# Antibody Fv variants against a universal stress protein

The target is a nucleotide-binding universal stress protein (UspA family) from Lentzea: MSDNELRPIVVGVDGSAAGAAAFRWAAAEARRWGCSLDAISVWHMDYGVMTNPRAVASGLDPASMEAENRSVLEAATADAEDADVRRILIEGDAKKLLVEMSRDARMLVVGNRGRGTVSELLLGSVSAYCVHHATCPVVVVKTP

The starting Fv and first reference, with heavy (HC) and light (LC) chains each numbered sequentially: VH: EVTLKESGPALVKPTQTLTLTCTFSGFSRSFNDVYLGWIRQPPGKALEWLANIYIPAYKRYNPSLKNRLTISKDTSKNQVVLTMTNMDPVDTATYYCARILHKSFDVWGQGTMVTVSS VL: DIQMTQSPSSLSASVGDRVTITCLASEDISGSLAWYQQKPGKAPKLLIYAAGFLQSGVPSRFSGSGSGTDYTLTISSLQPEDFATYYCQQFWDFTLTFGGGTKVEIK

All structures and binding effects here are computed rather than measured, and may be mistaken.

## Round 1

When HC Tyr58Trp and Arg60Ala enter the reference, predicted binding declines. HC Tyr58 lies against target Ile90, Leu97 and Met101, while HC Arg60 forms a salt bridge with target Glu100. The variant cannot be placed reliably, so either the bulkier ring or the missing charge could be responsible.

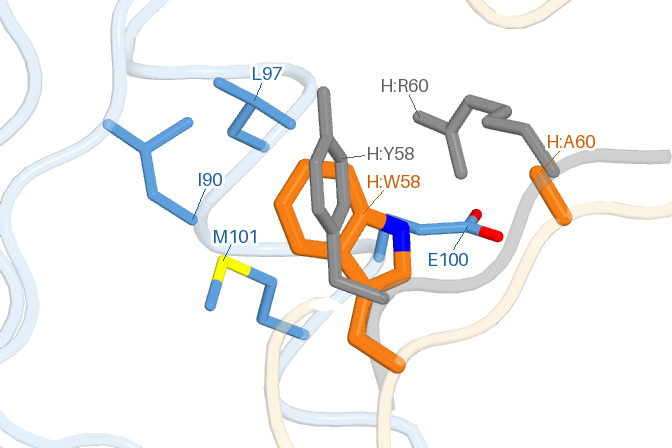
HC Tyr58Trp and Arg60Ala, with old side chains gray, new ones orange, and target Ile90, Leu97, Glu100 and Met101 blue. Throughout, dashed lines are the polar contacts of just the one model drawn; a bond that most other predictions lack is treated as absent in the text.

## Round 2

HC Asn32Ser and Tyr58Asn with LC Gly52Ala are expected to make binding much weaker. No dependable complex emerges. HC Asn32 and LC Gly52 only graze the target, so suspicion falls on the small, polar HC Asn58, which would cover the hydrophobic patch poorly.

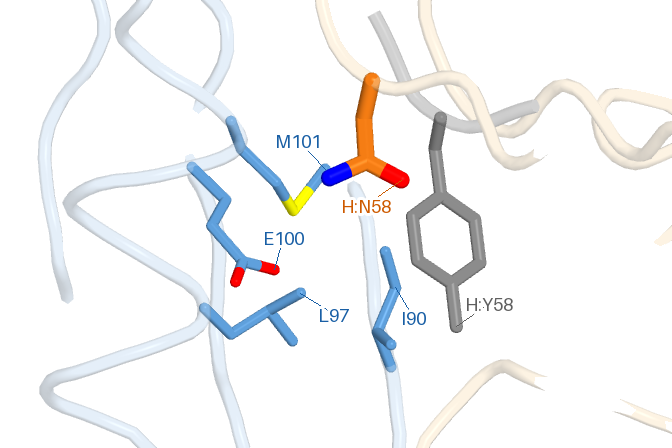
HC Tyr58Asn beside target Ile90, Leu97, Glu100 and Met101.

## Round 3

Swap in HC Arg29Pro and LC Gly52Ser, and the Fv is predicted to bind much like the reference, which stays. Proline gives up a salt bridge to target Glu74 but also removes a positive charge near target Arg70, effects that may cancel. LC Ser52 makes no lasting contact. The hydrogen bond to the backbone of target Leu89 passes from HC Tyr54 to HC Tyr35.

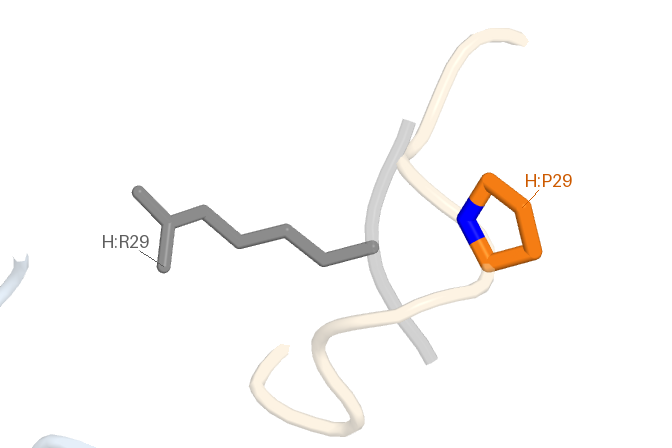
HC Arg29Pro, with the old binder laid onto the new pose and no target residue close enough to draw.

## Round 4

In predicted binding, HC Tyr58Val and Lys103Tyr with LC Gly31Trp make the Fv far inferior to the reference. HC Lys103 rests on target Glu91, and LC Gly31 skims target Tyr47 and Gly48. Large rings may crowd this region while valine covers less of the hydrophobic patch, but the new pose is too uncertain to tell.

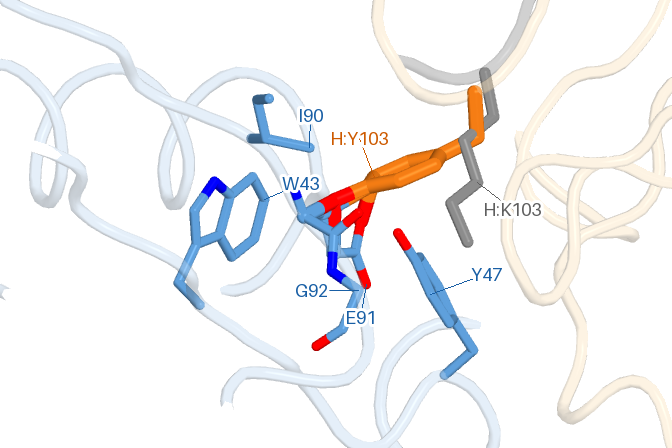
HC Lys103Tyr beside target Trp43, Tyr47, Ile90 and Glu91.

## Round 5

When LC Ala51Ile and Phe91Tyr are introduced, predicted binding falls sharply. LC Ala51 only brushes target Thr51, and LC Phe91 has no persistent target partner. These contacts do not explain the loss, and the variant has no trustworthy pose.

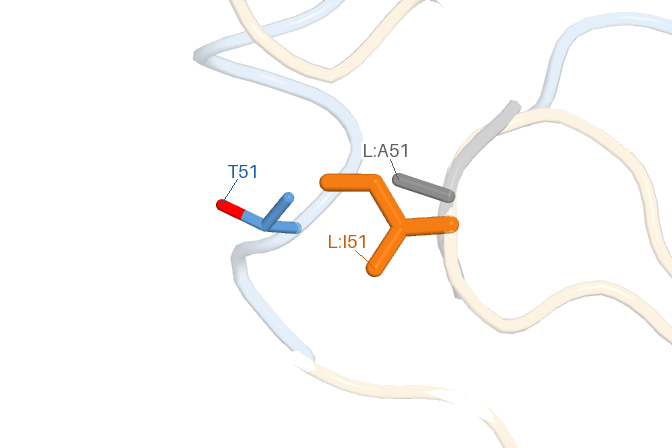
LC Ala51Ile beside target Thr51.

## Round 6

There is reason to expect that HC Ile55Arg with LC Tyr49Ile makes binding much weaker. HC Ile55 sits against target Ile88 and Met101, and the framework residue LC Tyr49 against target Pro62. A long, charged side chain among nonpolar neighbors and a lost ring could both be costly, though the new arrangement is unresolved.

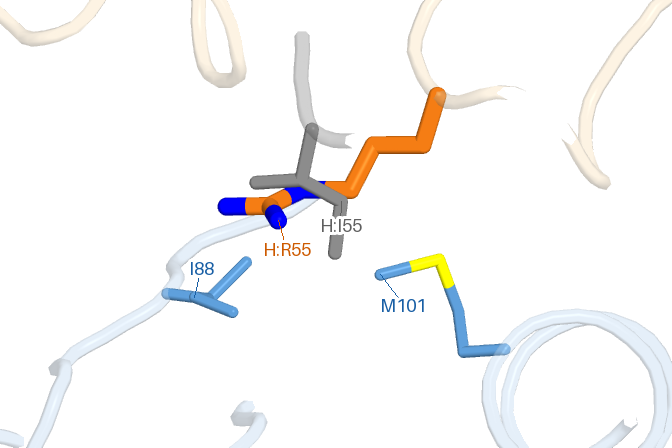
HC Ile55Arg beside target Ile88 and Met101.

## Round 7

Swap in HC Asn32Tyr and LC Ser30Tyr, and modelled binding ends up about the same, so neither is kept. HC Tyr32 lies along target Arg86 and hydrogen-bonds to it. However, LC Tyr30 loses the serine's backbone hydrogen bond to target Gly48, and HC Tyr54 and Ala57 lose contacts, perhaps offsetting the gain.

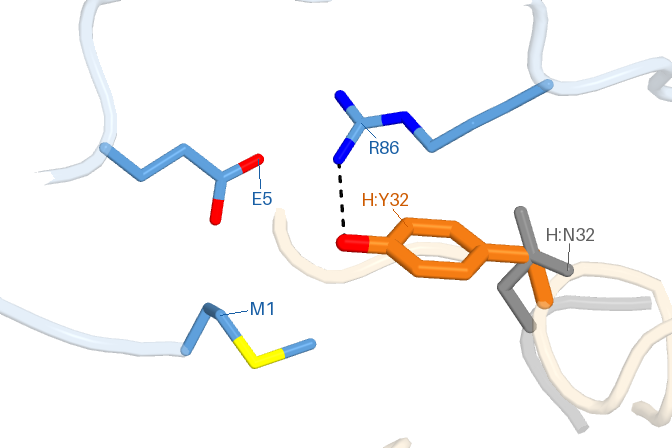
HC Asn32Tyr beside target Met1, Glu5 and Arg86.

## Round 8

In computed binding, HC Tyr54Phe with LC Ser30Asp and Gly52Glu leaves the Fv inferior to the reference. None of the new residues holds a steady contact. Their predecessors' packing on target Ile88 to Ile90 and hydrogen bonds to target Leu89 and Gly48 disappear. LC Phe94 reaches target Leu97, apparently without compensating.

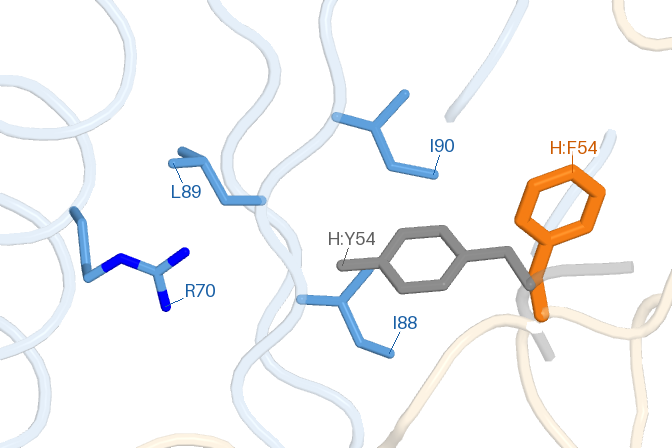
HC Tyr54Phe beside target Arg70, Ile88, Leu89 and Ile90.

## Round 9

When HC Asn32Asp and Tyr54Phe are introduced, predicted binding holds steady, and the reference stands. HC Asp32 touches the target only lightly. HC Phe54 keeps target Ile90, and HC Tyr35 takes over the hydrogen bond to target Leu89. The hydroxyl of HC Tyr54 thus seems dispensable, suggesting that the LC mutations contribute to the loss in round 8.

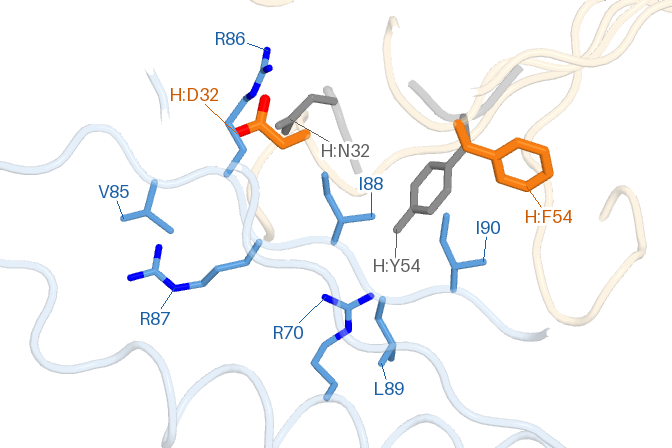
HC Tyr54Phe and Asn32Asp beside target Arg70 and Val85 to Ile90.

## Round 10

HC Ser30Leu and His102Phe are expected to make binding stronger, and both join the reference. Leucine reaches target Glu74 and Arg87, where serine has no stable contact. Phenylalanine keeps target Pro62 and Ala63, trades a hydrogen bond to target Glu66 for packing, and adds target Trp43, while its backbone bonds to target Tyr47. Added nonpolar contact at either site could explain the gain.

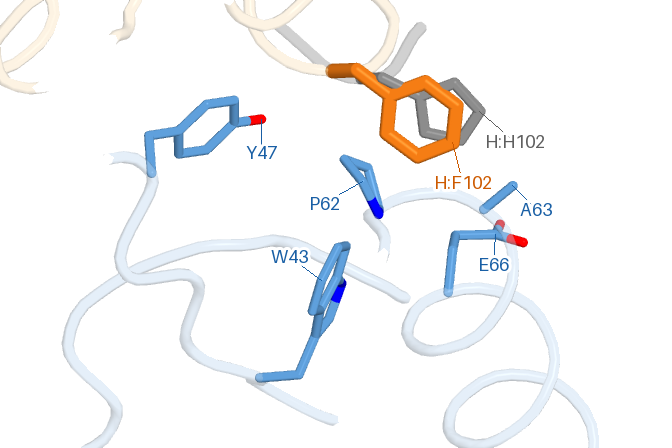
HC His102Phe beside target Trp43, Tyr47, Pro62, Ala63 and Glu66.

## Round 11

Swap in HC Tyr54Ile and Tyr58Leu, and the Fv becomes a stronger predicted binder and the new reference. HC Ile54 retains target Ile90, but HC Leu58 merely grazes target Leu97 and Glu100, giving up the tyrosine's broad packing. LC Phe94 now covers target Ile90 and Leu97, possibly because the smaller side chains let it approach.

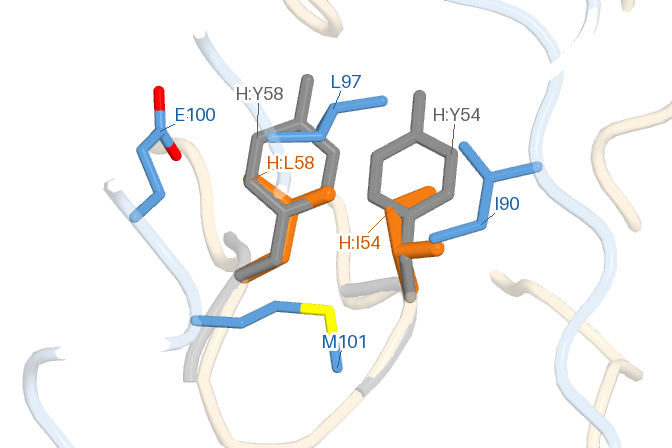
HC Tyr58Leu and Tyr54Ile beside target Ile90, Leu97, Glu100 and Met101.

## Round 12

In modelled binding, HC Asp33Asn and Ile55Asp put the Fv below the reference. HC Asn33 gains packing and a hydrogen bond to the backbone of target Leu89, but forfeits the salt bridge to target Arg70. HC Asp55 loses target Met101 and scarcely reaches target Ile88, a nonpolar surface probably ill suited to a carboxylate.

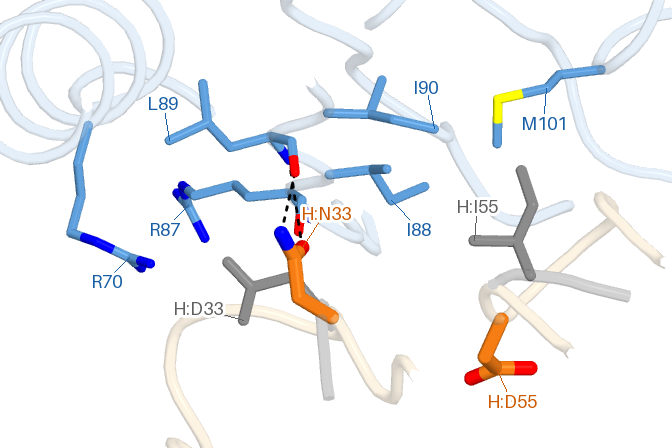
HC Asp33Asn and Ile55Asp beside target Arg70, Ile88, Leu89 and Met101.

## Round 13

When HC Tyr35Met, Ile55Thr and Leu58Tyr are introduced, predicted binding improves, and all three carry forward. The restored HC Tyr58 covers target Ile90, Leu97 and Met101, while HC Thr55, branched like isoleucine, keeps target Ile88. HC Met35 leaves the interface, HC Asp33 inherits the hydrogen bond to target Leu89, and HC Ala57 meets target Met101. The individual contributions cannot be separated.

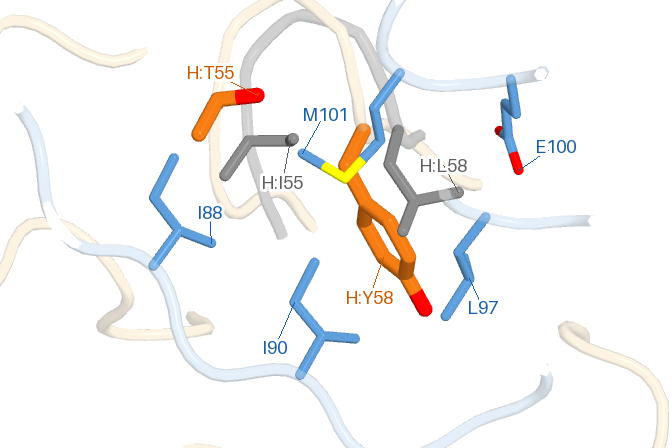
HC Leu58Tyr and Ile55Thr beside target Ile88, Ile90, Leu97 and Met101.

## Round 14

There is reason to expect that HC Leu30Ser with Ala57Asn makes binding weaker. Serine hydrogen-bonds to target Glu74 but loses leucine's packing and its backbone bond to target Arg87. Asparagine abandons target Met101. Both mutations replace a nonpolar contact residue with a polar one, a plausible source of the decline.

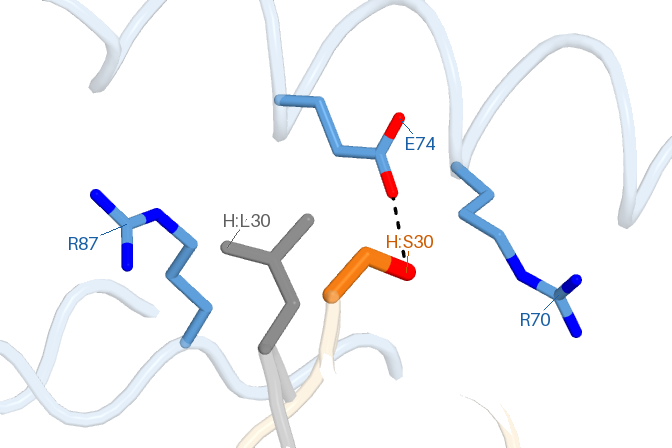
HC Leu30Ser beside target Arg70, Glu74 and Arg87.

## Round 15

Swap in HC Asp33Leu and LC Ala50His, and the Fv ends up a weaker predicted binder. Leucine contacts target Arg86 to Ile88 but loses the salt bridge to target Arg70 and the hydrogen bond to target Leu89. Histidine exchanges target Tyr47 for Pro62 and Glu91. The new contacts seem worth less than those they replace.

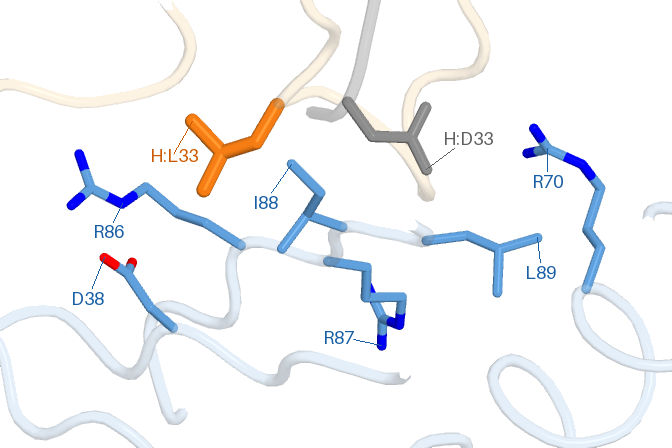
HC Asp33Leu beside target Arg70 and Arg86 to Leu89.

## Round 16

In predicted binding, HC Lys103Ile with LC Gly31Leu makes the Fv far inferior to the reference. Both new residues touch target Tyr47, but the lysine's contact with target Glu91 vanishes, and LC Phe53 loses target Val56 and Asp61. Removing a polar partner for the glutamate, crowding the LC, or both may be responsible.

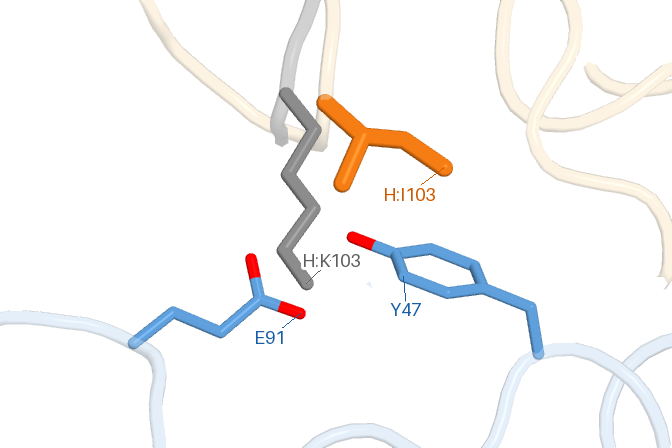
HC Lys103Ile beside target Tyr47 and Glu91.

## Round 17

When HC Leu101Arg and Lys103His are introduced, predicted binding holds steady, and neither is kept. Arginine adds a salt bridge to target Glu66, and histidine hydrogen-bonds to target Tyr47 and Glu91. This suggests that another polar residue can stand in for HC Lys103, although the arginine could mask a loss.

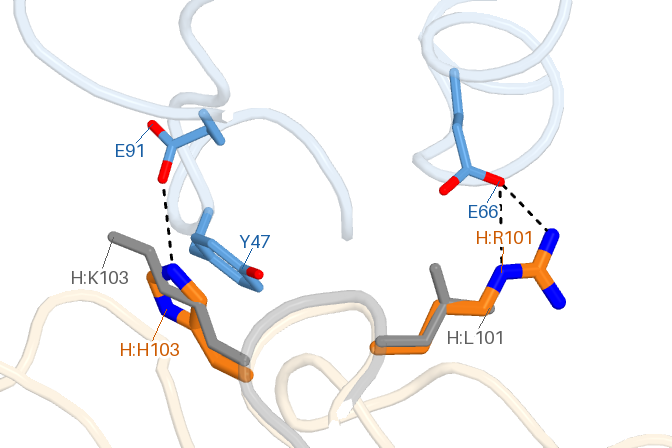
HC Lys103His and Leu101Arg beside target Tyr47, Glu66 and Glu91.

## The final design and what the target favors

The best design is the reference from round 13, predicted to bind far better than the start. It carries HC Ser30Leu, Tyr35Met, Tyr54Ile, Ile55Thr and His102Phe, and its interface is modelled with confidence.

Final sequence: VH: EVTLKESGPALVKPTQTLTLTCTFSGFSRLFNDVMLGWIRQPPGKALEWLANIITPAYKRYNPSLKNRLTISKDTSKNQVVLTMTNMDPVDTATYYCARILFKSFDVWGQGTMVTVSS VL: DIQMTQSPSSLSASVGDRVTITCLASEDISGSLAWYQQKPGKAPKLLIYAAGFLQSGVPSRFSGSGSGTDYTLTISSLQPEDFATYYCQQFWDFTLTFGGGTKVEIK

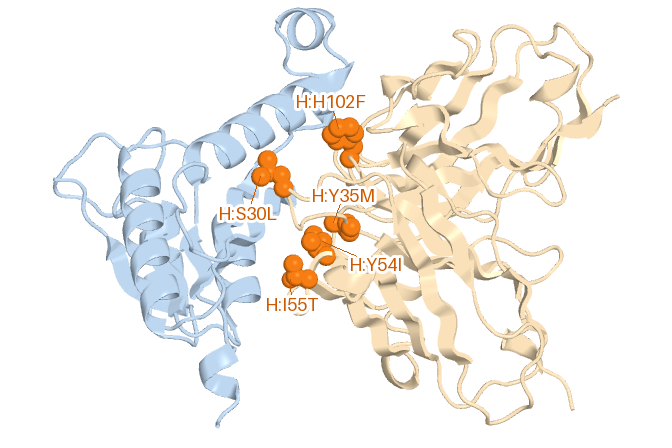
The final complex, with the target pale blue, the binder pale orange and side chains that differ from the start as orange spheres.

The predictions favor a binder that follows the target strand from Arg86 to Glu91. In CDR-H1, HC Leu30 and Phe31 supply nonpolar packing, and the backbones of HC Leu30 and Asn32 bond to target Arg87. HC Asp33 offers a short acidic side chain to target Arg70 and also bonds to the backbone of target Leu89.

The hydrophobic patch of target Ile88, Ile90, Leu97 and Met101 favors uncharged partners, here HC Ile54, Thr55, Ala57 and Tyr58, with HC Arg60 pairing with target Glu100 at its edge. Aromatic rings suit the surface around target Pro62, where HC Phe102, LC Tyr49 and LC Phe53 converge. Target Tyr47 and Glu91 appear to prefer lysine or histidine at HC 103.

The predictions disfavor charge at HC 55, loss of the acid at HC 33, hydrophobic replacements at HC 103, and added bulk at LC 31, 50 or 51. Each caution is an inference, since these mutations always appear alongside others.